Tuning a nanobody against an Amycolatopsis DUF2695 protein

The target is a DUF2695 domain-containing protein from Amycolatopsis.

Target sequence: MPEATSDHNGLLNVLGISSRELESLLKFVDVRLCAEGCDNTLRHAEHWAEANDVGWPRLSDGLAESGAYCDCEIVANLASFFDAA

Starting nanobody, numbered sequentially rather than by an antibody scheme: QVQLQESGGGLVQAGGSLRLSCTTSGFTTNNYILSWFRQAPGEEREFVGAILLDENIADYADSVKGRFTISRDNAKNTFYLQMNSLKTEDTAVYYCAARPLRFDRKDNNNEYDYWGQGTQVTVSS

All structures and binding effects described here are computed predictions, and none has been measured.

What does L101R do in the binder's CDR3, where Leu101 rests against the target's Lys27? It is predicted to impair binding severely, so the starting design remains the current lead, the one on which mutants are built. The mutant has no reliable pose, perhaps because a positive side chain replaces a hydrophobic one beside a positive lysine.

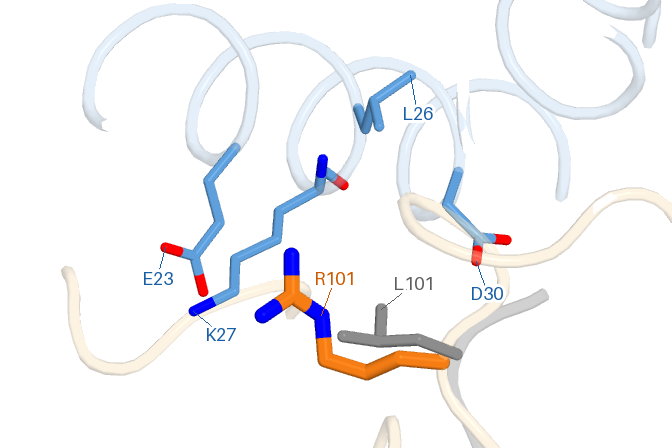
L101R laid onto the earlier pose, with the old side chain gray, the new one orange and target residues Glu23, Leu26, Lys27 and Asp30 blue. Here and below, any dashes link polar atoms that lie close in one sampled model; the description keeps to bonds found in a majority of the models.

How does D104L fare, at a CDR3 aspartate with no lasting target contact? It is expected to enhance affinity greatly and becomes the current lead. Leu104 has no lasting contact either, but binder Asn108 now meets target Val75, and binder Asp59 replaces Asp62 as the acidic neighbor of target Glu36. These contacts do not clearly explain the gain. Removing a negative charge near an acidic target may help, as may a change in loop shape.

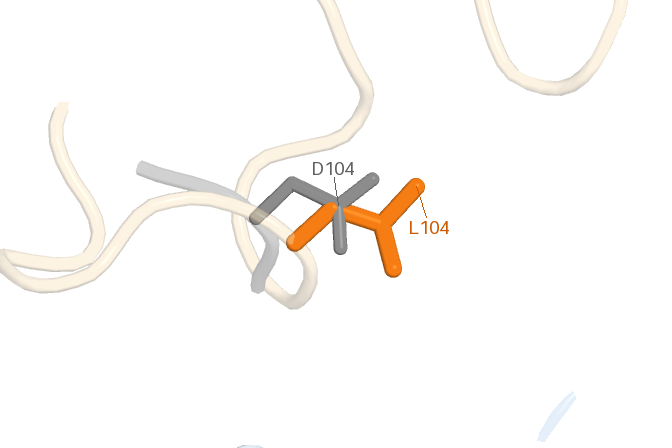
D104L, with no target residue close enough to be drawn.

What happens with I33F, at a CDR1 isoleucine nestled against the target's Asp30, Val31 and Cys34? The mutation is expected to reduce affinity sharply and is discarded. No dependable complex emerges, which suggests that the ring is too bulky for this spot on the target helix.

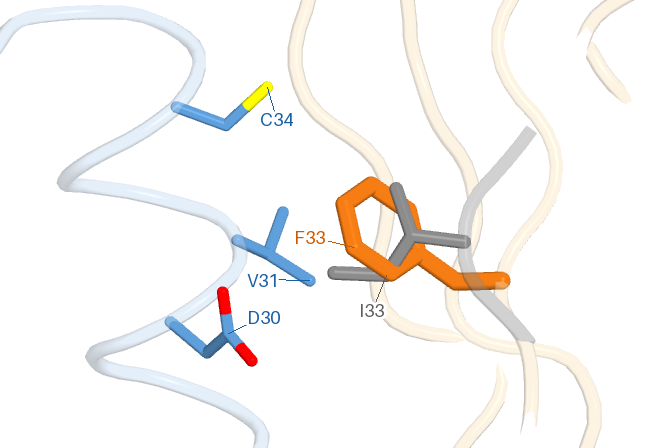
I33F beside target Asp30, Val31 and Cys34.

What comes of E55D/N56G/N108P? In CDR2, Glu55 forms a salt bridge with target Lys27, while Asn56 has no stable contact. Binder Asn108 touches target Val75 and Ala76 and hydrogen-bonds to the Val75 backbone. Predicted binding is about the same, and the current lead stays. None of the new residues keeps hold of the target, while binder Arg102 gains a hydrogen bond to the backbone of target Asp30 and leaves Leu33. The individual effects may offset one another.

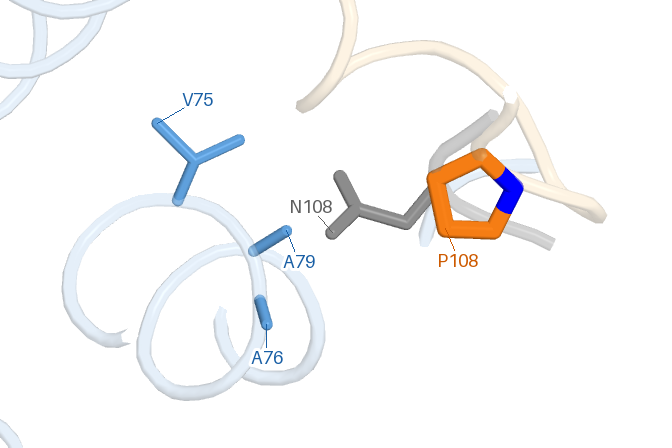
N108P with target Val75, Ala76 and Ala79.

And what of I33D/E55Y/F103I? Binder Ile33 covers target Asp30, Val31 and Cys34, and binder Glu55 pairs with Lys27. Phe103 in CDR3 lies against target Leu26, Lys27, Ala79 and Phe82. Together the mutations are predicted to impair binding heavily, and they are dropped. The mutant cannot be placed with confidence. An aspartate facing Asp30 and a smaller side chain on a hydrophobic patch are both plausible causes, but neither is isolated.

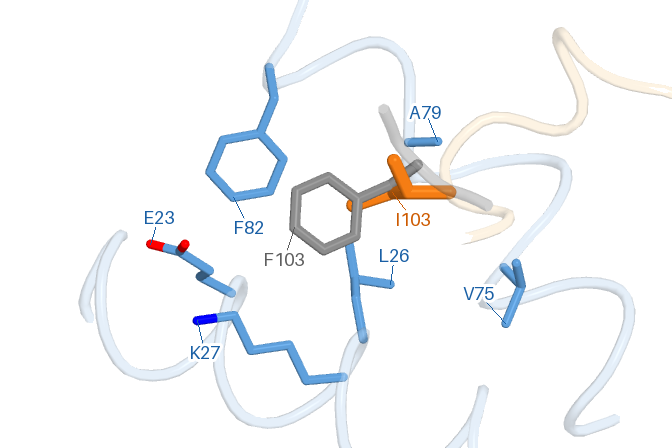
F103I laid onto the earlier pose, among target Glu23, Leu26, Lys27, Val75, Ala79 and Phe82.

What follows when R99F replaces a CDR3 arginine that forms a salt bridge with target Asp30? A large loss of affinity is expected, so Arg99 stays. The pose shifts, and Phe99 settles on target Cys34 while binder Ile33, Phe47 and Ala50 all lose that cysteine. The ring apparently cannot repay the lost charge pair and the disturbed packing.

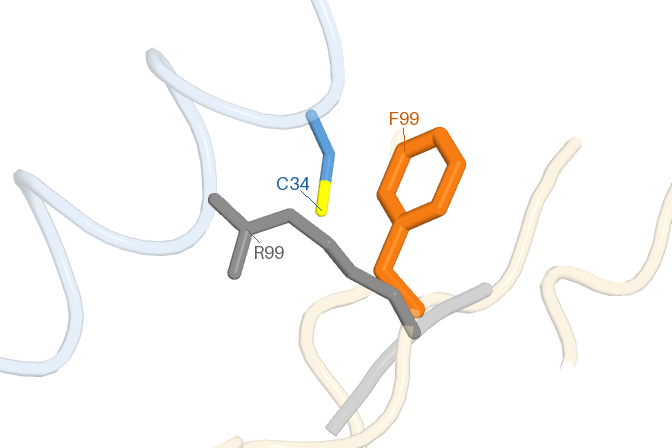
R99F near target Cys34, with the old binder laid onto the new pose.

How does the interface take A50I, which enlarges a CDR2 alanine touching target Cys34? The mutation is predicted to impair binding greatly and is not kept. Ile50 reaches both Val31 and Cys34, and binder Lys106 gains a salt bridge with target Asp83. However, binder Ile33 and Phe47 come off Cys34, and binder Asp59 no longer lies against target Arg32. The larger residue seems to make its contacts at its neighbors' expense.

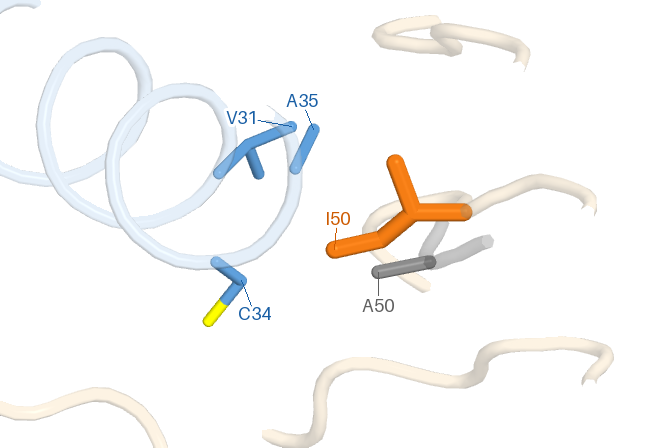
A50I with target Val31, Cys34 and Ala35.

What is the effect of R102V? This CDR3 arginine touches target Asp30, Leu33 and Val75, and holds Asp30 through both a salt bridge and a hydrogen bond from its own backbone. Expected affinity is essentially unchanged, and the current lead keeps its arginine. Val102 preserves the backbone bond and still touches Asp30 and Val75, so the main chain probably matters more here than the charge.

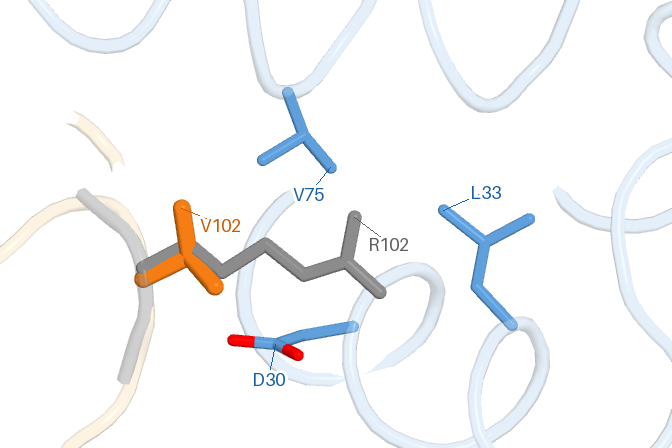
R102V with target Asp30, Leu33 and Val75.

Where does D59H/R99H/L101S take the design? Asp59 in CDR2 forms a salt bridge with target Arg32 and touches Ala35 and Glu36. Binder Arg99 pairs with target Asp30, and binder Leu101 leans on Lys27 and Asp30. The combination is expected to reduce affinity and is set aside. In a shifted pose, His59 meets target Val31 and Arg32, His99 meets Cys34, and Ser101 hydrogen-bonds to Asp30. These contacts may not make up for the lost salt bridges, though no single mutation can be blamed.

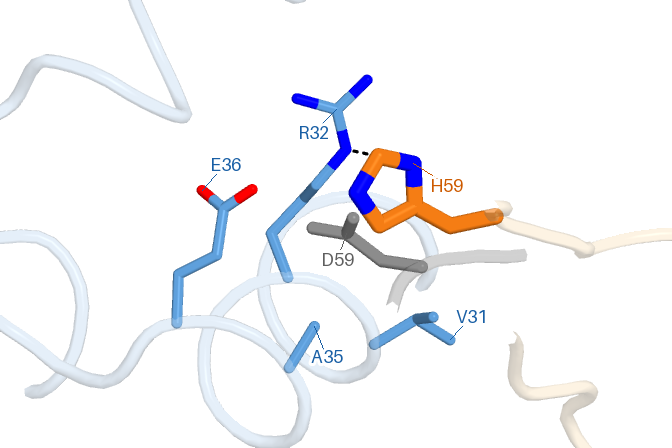
D59H with target Val31, Arg32, Ala35 and Glu36.

What if L52F puts a ring where a CDR2 leucine touches target Lys27? This is predicted to impair binding severely, and the leucine is retained. No trustworthy pose is found, possibly because the rigid ring cannot fit against the helix as leucine does.

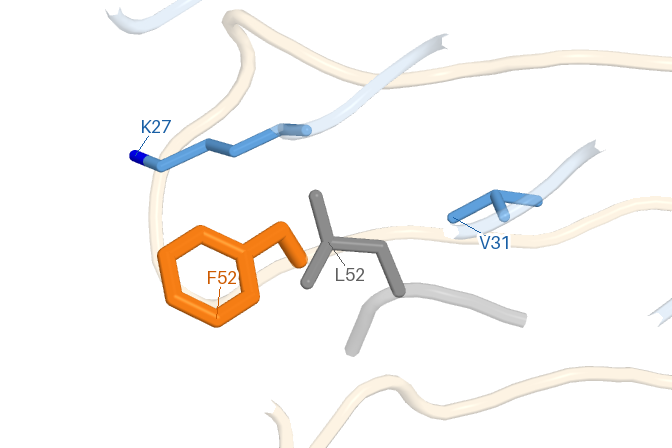
L52F beside target Lys27 and Val31.

How does E55L turn out, given that binder Glu55 both lies along target Lys27 and pairs with its charge? It is expected to reduce affinity and is left behind. Leu55 still touches the lysine but cannot form a salt bridge, and binder Asn108 slips off target Val75. In this setting, hydrophobic contact alone seems an incomplete substitute.

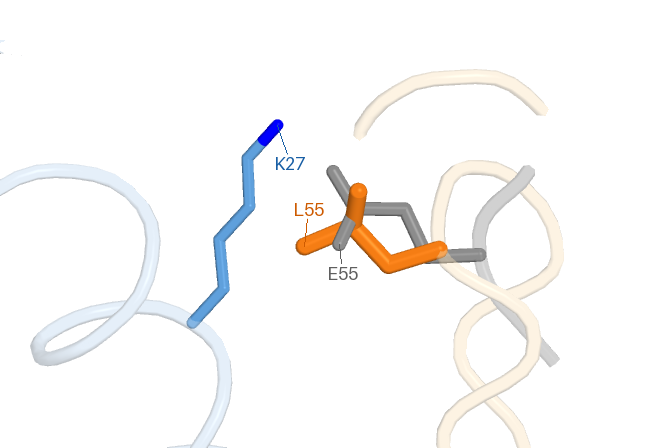
E55L beside target Lys27.

Does E55Y, an aromatic replacement for the same partner of Lys27, behave any differently? It too is predicted to impair binding, and Glu55 stays. Tyr55 touches the lysine without a charge pair, while binder Arg102 loses target Leu33 and binder Asn108 loses its packing on Val75. The cost may lie partly in these small changes across the interface.

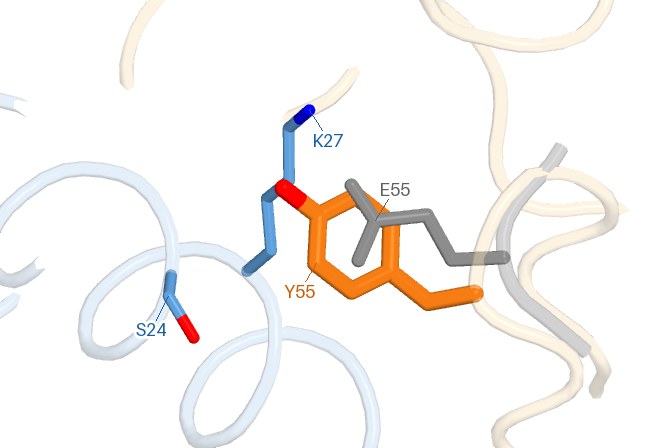
E55Y with target Ser24 and Lys27.

What happens when R99E reverses the charge that the binder presents to target Asp30? The reversal is expected to reduce affinity drastically and is rejected. The mutant has no credible pose, probably because repulsion between carboxylates replaces the salt bridge.

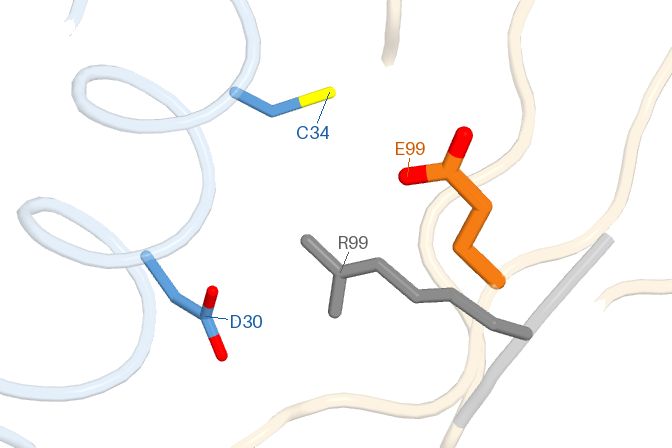
R99E with target Asp30 and Cys34.

What about D59F, at the binder aspartate that pairs with target Arg32 and touches Ala35, yet also sits near the negative Glu36? Binding is predicted to be greatly impaired, so Asp59 remains. The complex cannot be modelled with confidence. Losing the charge pair and adding bulk likely outweigh any relief from repulsion.

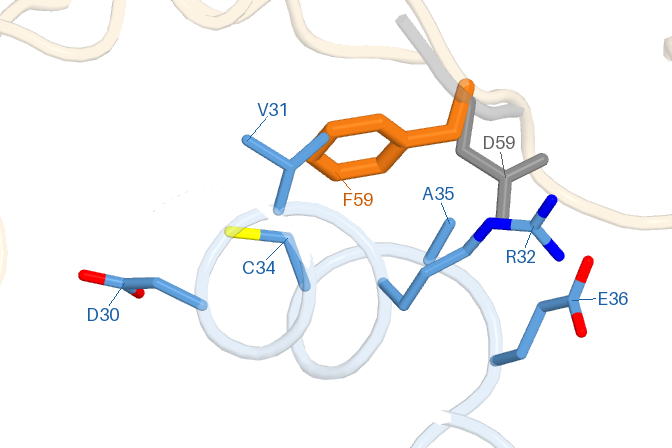
D59F laid onto the earlier pose, with target Asp30, Val31, Arg32, Cys34, Ala35 and Glu36.

What does E55D do alone, keeping the charge that faces target Lys27 on a shorter side chain? It is expected to reduce affinity steeply and is not adopted. Asp55 has no lasting target contact, and binder Ala50, Arg102 and Asn108 lose packing on target Cys34, Leu33 and Val75, respectively. Shorter reach may contribute, but the same mutation is tolerated alongside N56G/N108P, so the effect appears to depend on context.

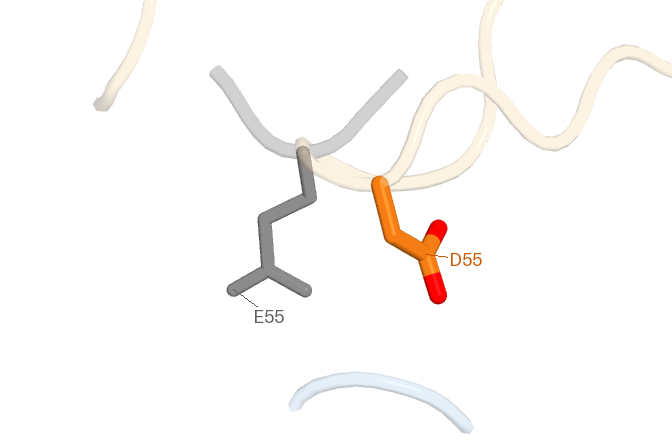
E55D with the old binder laid onto the new pose and no target residue close enough to be drawn.

How does A58T play out, at a CDR2 alanine that only grazes target Val31? It is predicted to improve binding and joins D104L in the current lead. The backbone of Thr58 hydrogen-bonds to target Arg32. Binder Asp59 now touches Val31, bonds to the Ala35 backbone and leaves Glu36, although binder Asp62 comes near that glutamate again. Threonine favors extended strands and may help by positioning this stretch of main chain.

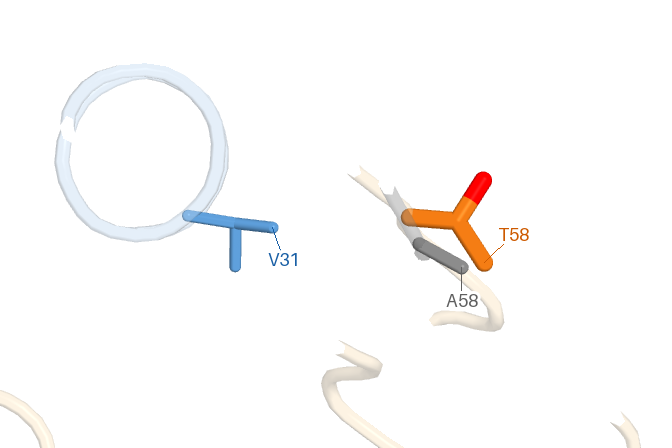
A58T beside target Val31.

What results from I33L, which swaps the binder isoleucine on target Asp30 and Val31 for its isomer? The swap is expected to reduce affinity, and Ile33 is kept. Leu33 of the binder touches only Val31, and binder Ala50 loses target Cys34. Taken with I33F, this suggests that the position needs a particular shape as well as hydrophobicity.

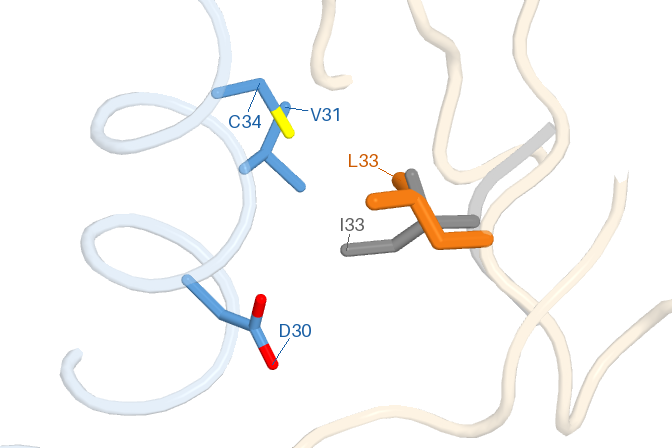
I33L with target Asp30, Val31 and Cys34.

What if R99S leaves a small polar residue in place of the arginine paired with target Asp30? It is predicted to impair binding severely, and the current lead stands. Ser99 makes no stable contact, and binder Phe47 and Ala50 lose target Cys34. Every replacement tried here removes the salt bridge and fares poorly, so that bridge probably anchors the surrounding packing.

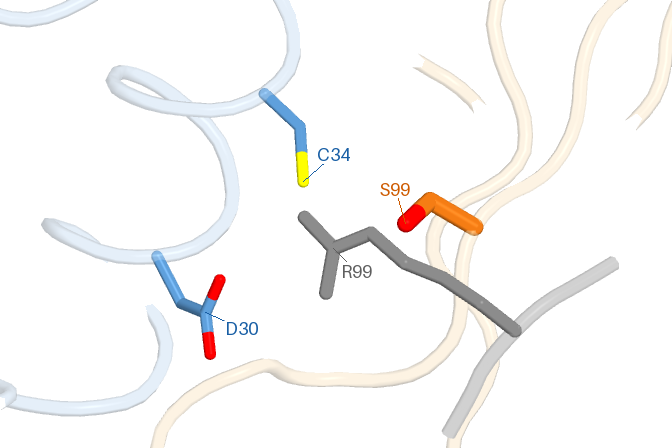
R99S with target Asp30 and Cys34.

What does T29D/D54S/P100R do, altering a residue in each CDR, none with a lasting target contact in the current lead? The set is expected to enhance affinity and is carried forward. Ser54 just brushes target Lys27, while Asp29 and Arg100 make no stable contact. Binder Asn108 gains packing on target Ala76, yet the salt bridges from binder Glu55 to Lys27 and from binder Arg102 to Asp30 disappear. The contacts do not explain the gain, and no one mutation can be credited.

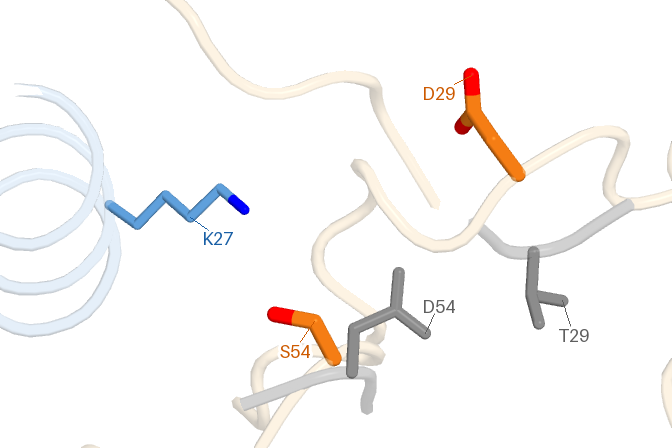
D54S and T29D, with target Lys27.

The best design overall carries T29D/D54S/A58T/P100R/D104L. It has a confidently modelled interface and is predicted to bind far better than the starting nanobody.

Final sequence: QVQLQESGGGLVQAGGSLRLSCTTSGFTDNNYILSWFRQAPGEEREFVGAILLSENITDYADSVKGRFTISRDNAKNTFYLQMNSLKTEDTAVYYCAARRLRFLRKDNNNEYDYWGQGTQVTVSS

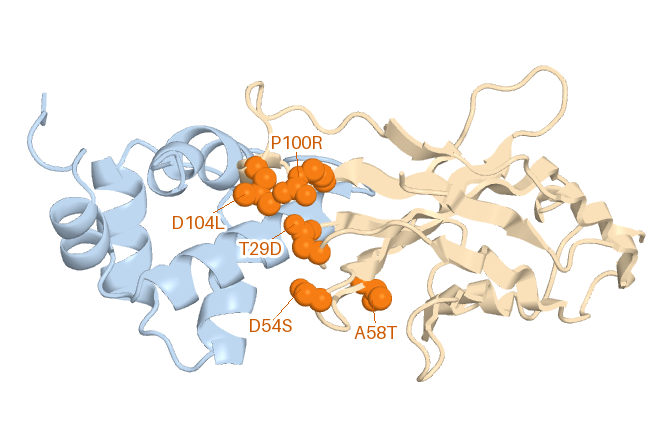
The whole final complex, with the target pale blue, the binder pale orange and the side chains that differ from the start as orange spheres.

The predictions favor a binder that fits closely along the target helix from Lys27 to Cys34. On the binder, that means a branched isoleucine at 33, a small alanine at 50 and a leucine at 52. Framework Phe47 covers target Cys34 and Ala35, and binder Ile57 covers Phe28 and Val31. In CDR3, hydrophobic Leu101 lies on target Lys27 and Asp30, and Phe103 reaches the patch formed by Leu26, Ala79 and Phe82.

Among polar contacts, the predictions most clearly favor binder Arg99 opposite target Asp30, followed by binder Asp59 near Arg32 and Ala35. The backbones of binder residues 58 and 102 bond to target Arg32 and Asp30, respectively, with threonine preferred over alanine at 58 and either arginine or valine accepted at 102. Glutamate at 55 is preferred over each single replacement tried, although its salt bridge is absent from the final model.

The changes to avoid, by these predictions, are extra bulk at binder positions 33, 50, 52 and 59, a positive charge at 101 and the loss of Arg99. The predicted gains come from positions that had little or no direct contact, above all from leucine in place of aspartate at 104, which favors preserving the core and varying the residues around it.